# Mutating a minibinder against a phage tail assembly protein

The target is a phage tail assembly protein from Bacillales.

Target sequence: MTENKNIFKLSKSVNFDGKEYTELTLAFGELTGSDILAAEAQYLGTGGQPTVLETSKRFQAITAAKVAKVPVELIYQLSAKDFSKITMQVQNFLLA

Starting binder: SNLTPAERAEYERLLAELANTEATRRKVEAMREAQGGFTANQADIYRRLIRYYGQLEREIAQYQ

Structure prediction before any mutation:
């Protein structure tokens, strides 16, 4: 893994649970099948429809949270620009 | 107008979902072109995208 591929710098910092976040570490290479199954279970548990999960921004956000090892609520508080970028990286991973 | 606020919201949600599904389908098609074919994962995703797109079109048609 390289330093640049594991660090996602936020264009706008987020205060979450008393901490300020200026970046997230995206360790896609550390994900397992168990992590994906957990993301799917979480998505369905929030009322997500069993459709093409790879296109769902909510599923992508849940997966991003697992990659970054943060609660999904932090992902939902990102700026729209940062949210769009991070969910796009997740989508690219899921479509590979 | 013919739509209640709730119906208008669902119609707009469906349109956004259709656009996202189409954009993803085109991305997967571009991967096929670049690779000279699909992986098994991509073939499965593509089939599901095509089916879902058709379902969305039919659902959207109910509002038109």
């Amino acid at each position: 893994m390289t330093e640049n591929k594991n660090i996602f710098k936020l264009s706008k910092s987020v205060n979450f649970d008393g901490k300020e976040y200026t970046e997230l570490t995206l360790a896609f290479g550390e994900l397992t099948g168990s992590d994906i199954l957990a993301a799917e279970a979480q998505y369905l548990g929030t009322g997500g429809q069993p459709t093409v999960l790879e296109t769902s921004k909510r599923f992508q956000a849940i997966t991003a949270a697992k990659v970054a090892k943060v609660p999904v609520e932090l992902i939902y508080q990102l700026s729209a620009k940062d949210f769009s970028k991070i969910t796009m990286q997740v989508q690219n991973f899921l479509l590979a | 107008s013919n739509l209640t606020p709730a119906e208008r919201a669902e119609y707009e949600r469906l349109l956004a979902e259709l656009a996202n599904t189409e954009a993803t389908r085109r991305k997967v098609e571009a991967m096929r072109e670049a690779q000279g074919g699909f992986t098994a994962n991509q073939a499965d995703i593509y089939r599901r995208l095509i089916r879902y797109y058709g379902q969305l079109e039919r659902e959207i048609a109910q509002y038109q």

All structures and binding effects here are computed predictions, not experimental observations.

## L49Q and Y52D

L49Q with Y52D leaves a much weaker predicted binder. On the binder's second helix, L49 rests against target V52, and Y52 against target T51 and V52. The variant has no reliable docked model, perhaps because glutamine and aspartate make poor partners for a valine.

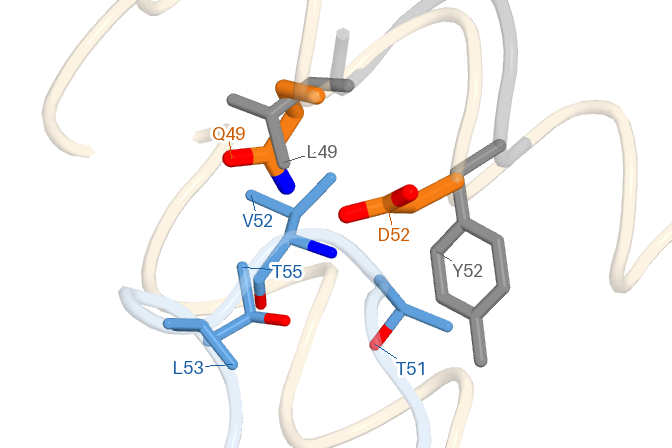
L49Q and Y52D overlaid on the earlier pose near target T51 and V52, with old side chains gray, new ones orange and target residues blue. Each close-up shows one of several predicted models, with close polar atoms joined by dashes; the text counts only contacts that most of the models share.

## T24F

With T24F in place, the binder is predicted to outbind the incumbent. On the first helix, T24 touches target T55 and L95 and hydrogen-bonds to Q91. Phenylalanine gives up that bond but lies against all three and reaches target E54, while binder V28 eases away from L95. The added nonpolar surface probably outweighs these losses, and T24F is carried forward.

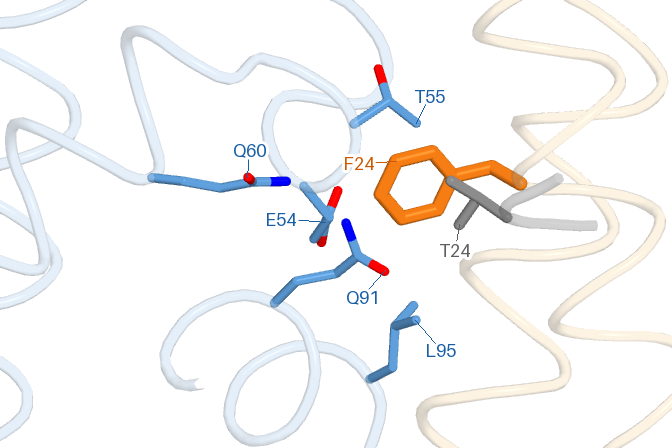
T24F with target E54, T55, Q91 and L95.

## F24I and V28L

F24I with V28L is expected to leave binding about as is. Isoleucine keeps target T55 and Q91 but loses E54 and L95. Binder L28 now meets L95, which valine only grazed, while binder M31 loses it. Gains and losses may cancel, and the incumbent stays.

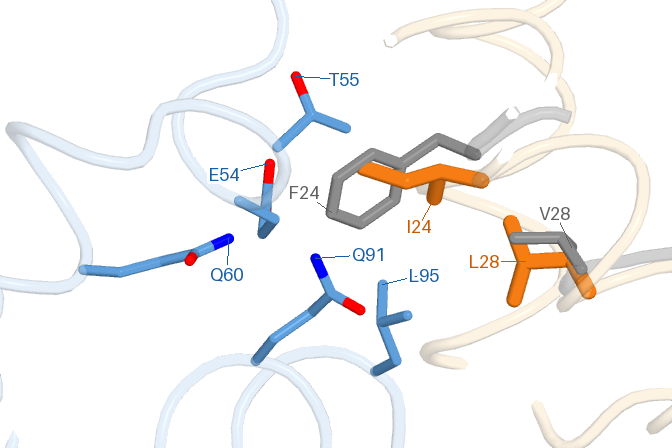
F24I and V28L near target T55, Q91 and L95.

## N20K, F24M and N41L

If you make N20K, F24M and N41L, predicted binding drops sharply. Binder N20 hydrogen-bonds to the target backbone at T55, and N41 to the backbone at L94 and A96. Leucine cannot make such bonds, lysine has a different reach, and methionine replaces the ring at 24. No dependable pose emerges, and the three effects cannot be separated.

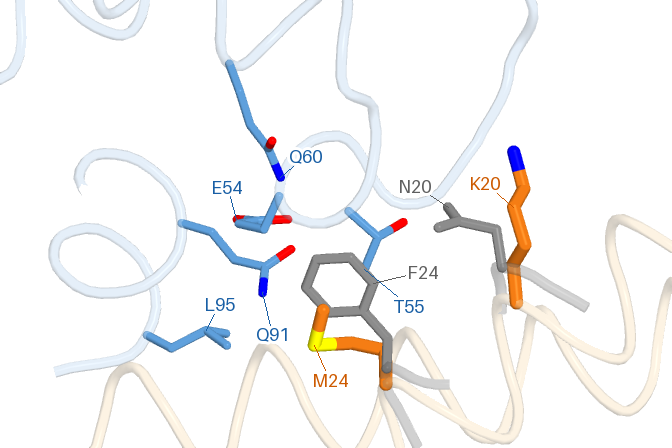
F24M and N20K near target T55, Q91 and L95.

## F24L

In the F24L variant, the binder's modelled hold on the target is weaker. Leucine retains target T55, Q91 and L95 but misses E54. It may fit this surface less well, though contacts alone do not establish why.

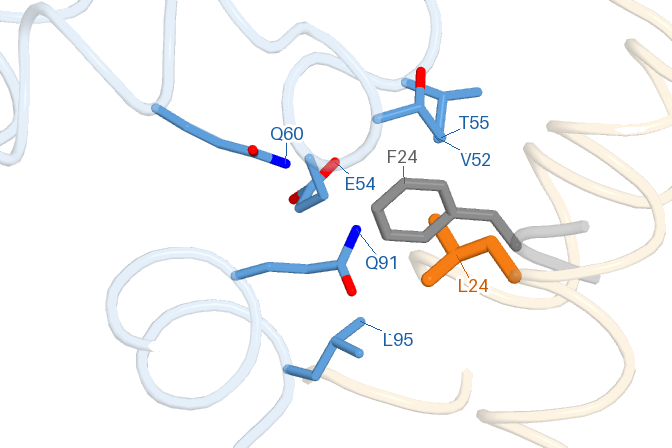
F24L with target E54, T55, Q91 and L95.

## I45Q, L49E and Y52W

I45Q, L49E and Y52W leave a far weaker predicted binder, with no convincing pose. Binder I45 normally sits against target E54 and L95, and L49 against V52. Making both polar plausibly spoils the second helix's hydrophobic face, so the tryptophan cannot be judged separately.

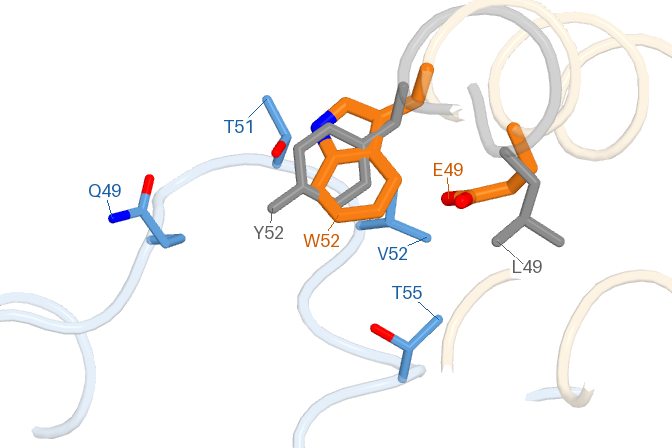
Y52W and L49E on the earlier pose, near target T51 and V52.

## E17Y, K27R and I45V

With E17Y, K27R and I45V in place, the binder appears to fall far short of the incumbent in the prediction. Binder E17 has no steady contact, but K27 hydrogen-bonds to target Q91 and N92 and lies along Q91 and L95. Arginine keeps the charge with a bulkier tip, while valine shortens residue 45 beside target E54 and L95. Either could matter, but the docking is too uncertain to tell.

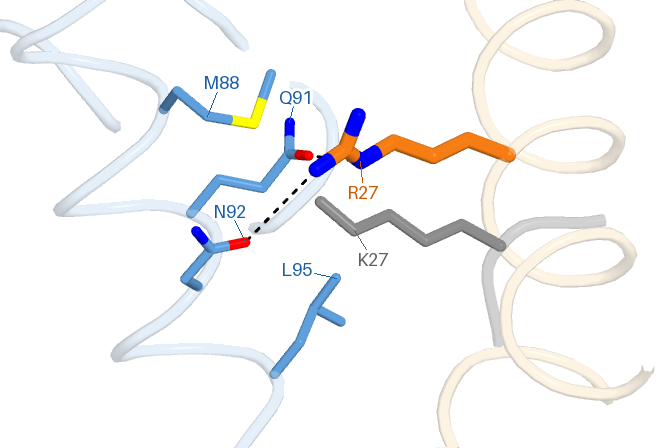
K27R near target Q91, N92 and L95.

## K27E, R48E and Y52D

K27E, R48E and Y52D are expected to weaken binding greatly. Binder R48 forms a salt bridge with target E54, which glutamate would turn into repulsion. The lysine's hydrogen-bond donor and the tyrosine's ring go too, and no credible pose remains.

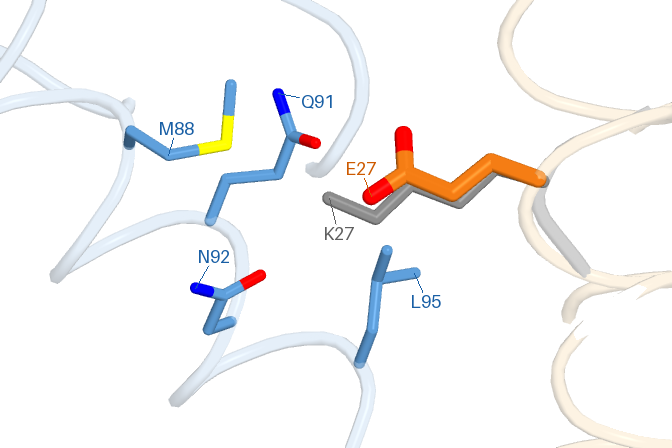
K27E on the earlier pose, near target Q91, N92 and L95.

## F24E, M31I and R48I

If you make F24E, M31I and R48I, computed binding falls steeply and the pose becomes uncertain. Binder F24 and M31 both cover target L95. A carboxylate at 24 would sit near that leucine and the target's acidic E54, whose salt bridge R48I also removes. These are likely liabilities, though none is isolated.

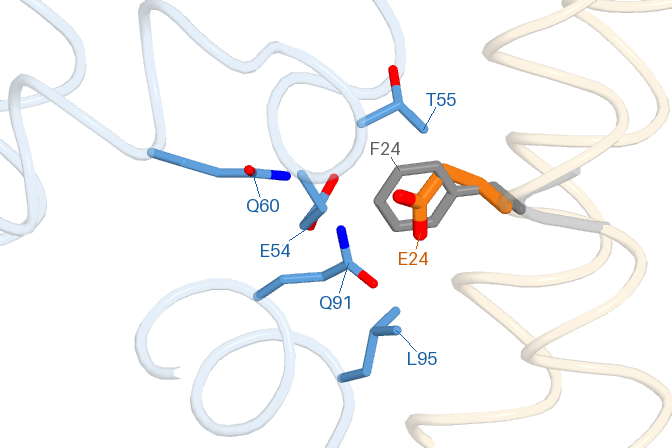
F24E on the earlier pose, near target E54, T55 and L95.

## F24V

In the F24V variant, the predicted hold is essentially unchanged, so the incumbent stays. Valine touches only target T55 and L95, while binder V28 regains L95. Evidently a ring is not essential. Branching close to the backbone, as in isoleucine, may suit this site, but the contacts do not explain why valine fares better than leucine.

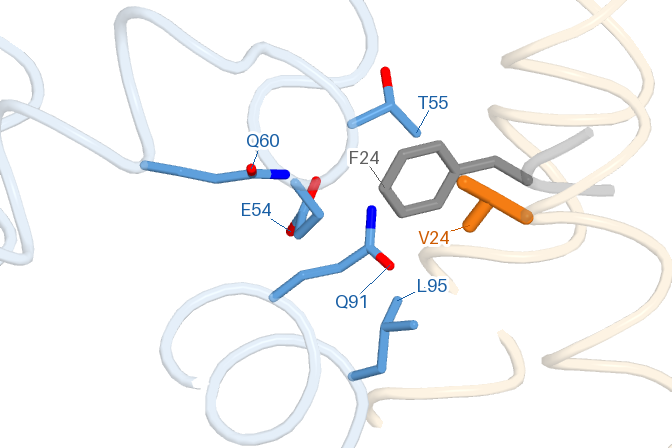
F24V near target T55, Q91 and L95.

## K27A and R48L

K27A with R48L leaves a much weaker binder in the calculations, without a trustworthy pose. Alanine cannot hydrogen-bond to target Q91 and N92, and leucine cannot pair with target E54. Each helix probably loses a polar anchor.

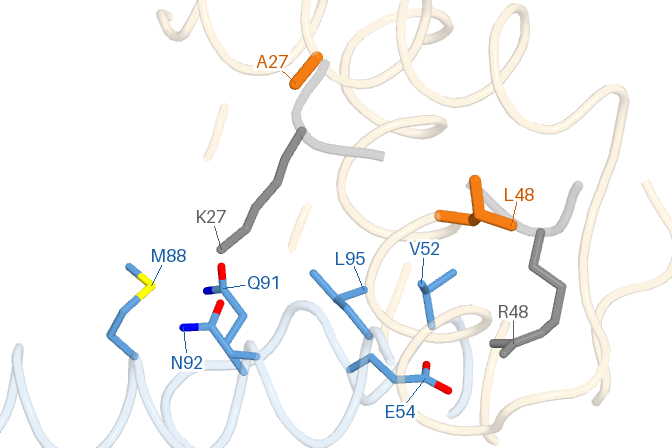
K27A and R48L on the earlier pose, near target E54, Q91 and N92.

## L49E

With L49E in place, the binder is predicted to underperform the incumbent badly. This mutation alone removes any reliable pose. Replacing leucine with a charge against target V52 is presumably costly, and could account for the earlier triple containing L49E.

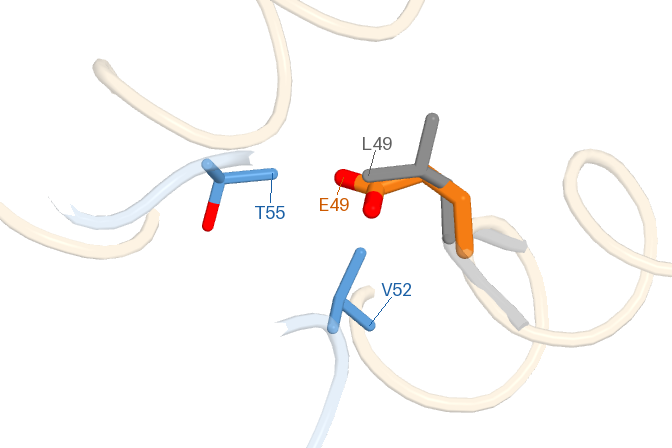
L49E on the earlier pose, near target V52 and T55.

## K27L

K27L is expected to weaken binding severely, and the complex no longer models convincingly. Leucine could in principle touch target L95, but has no amino group for Q91 and N92. Given the arginine variant as well, lysine's particular reach and tip may matter.

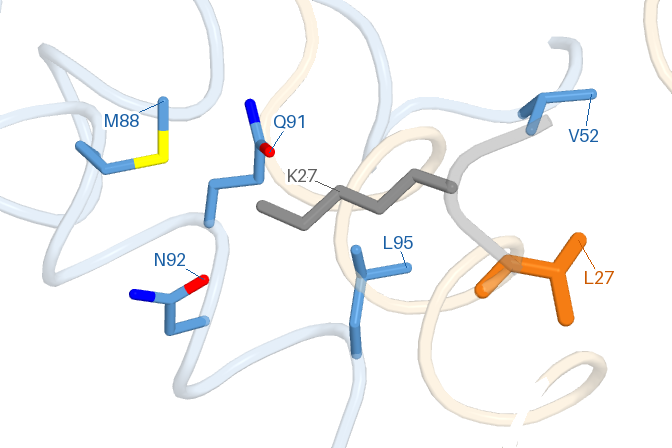
K27L on the earlier pose, near target Q91, N92 and L95.

## R13M, Q42L and I45F

If you make R13M, Q42L and I45F, predicted binding goes far down. Binder R13 only brushes target Q49, but Q42L removes a hydrogen bond to the target's L95 backbone, and phenylalanine may crowd the space I45 fills beside E54 and L95. Without a settled pose, these remain guesses.

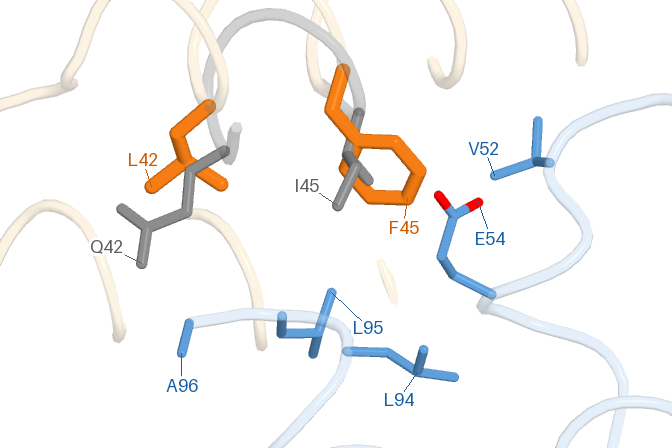
I45F and Q42L on the earlier pose, near target E54, L95 and A96.

## Y52R and Y63L

In the variant with Y52R and Y63L, the modelled hold is much stronger, and both are carried forward. Binder R52 keeps target V52, probably through its aliphatic stem, but loses T51. Binder E17 now hydrogen-bonds to T51, and binder T39 to the target's A96 backbone. Residue 63 has no steady contact before or after. The new bonds may explain the gain, but neither mutation is tested alone.

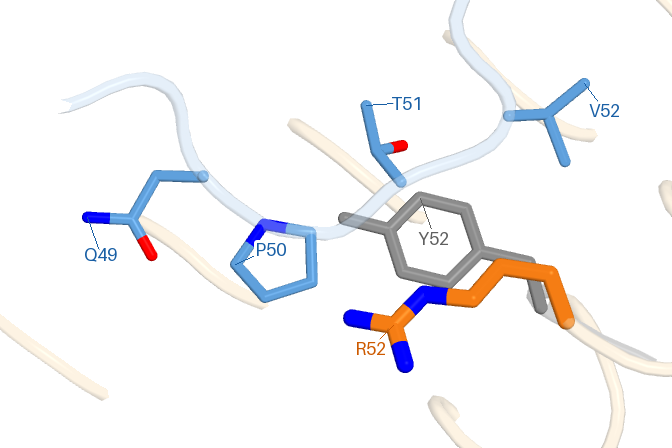
Y52R with target P50, T51 and V52.

## A9R, V28L and G54A

A9R, V28L and G54A leave a stronger predicted binder, and all are kept. None of the new side chains steadily touches the target. Binder V28 had only grazed target L95, and binder M31 now loses it, so contacts do not explain the gain. Alanine in place of glycine might stabilize the binder's second helix.

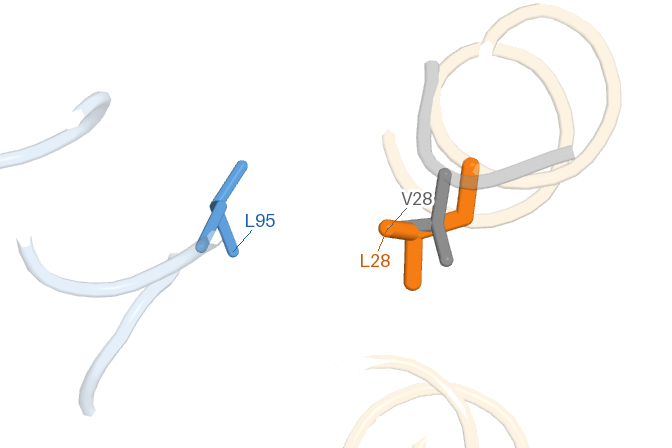
V28L near target L95.

## What the target asks of a binder

This last variant is the best overall, with a confidently modelled interface and predicted binding far better than at the start. It carries A9R, T24F, V28L, Y52R, G54A and Y63L.

Final binder: SNLTPAERREYERLLAELANTEAFRRKLEAMREAQGGFTANQADIYRRLIRRYAQLEREIAQLQ

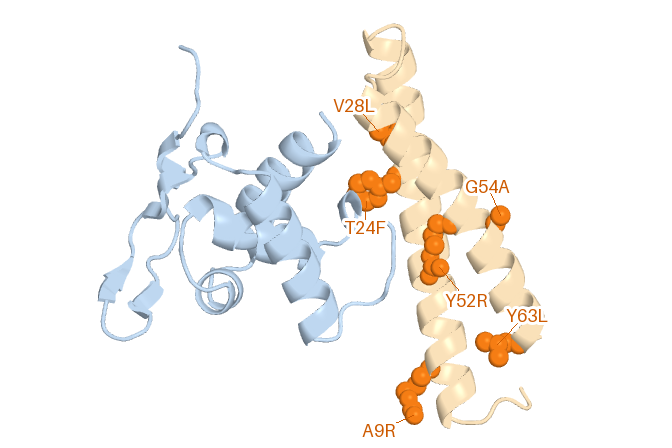
The final complex, with the target pale blue, the binder pale orange and side chains that differ from the start as orange spheres.

The predictions favor nonpolar cover for target L95 and V52, supplied by binder F24, I45 and L49. At 24, phenylalanine beats threonine and leucine, while valine roughly matches it, as does isoleucine paired with V28L.

Around that core, they favor well-placed polar groups. Binder K27 bonds to target Q91, R48 pairs with target E54, and E17 bonds to target T51. Binder R52 lies against target V52 and, in the final model, bonds to the P50 backbone. Binder N20 engages the target backbone at T55, while T39, N41 and Q42 hold the backbone of the target's last residues, L94 to A96.

The clearest things to avoid are glutamate at binder position 49 and leucine at 27, each predicted to be very damaging alone. Replacing binder N20, N41, Q42, I45 or R48 also looks risky, although that evidence comes only from combined mutations.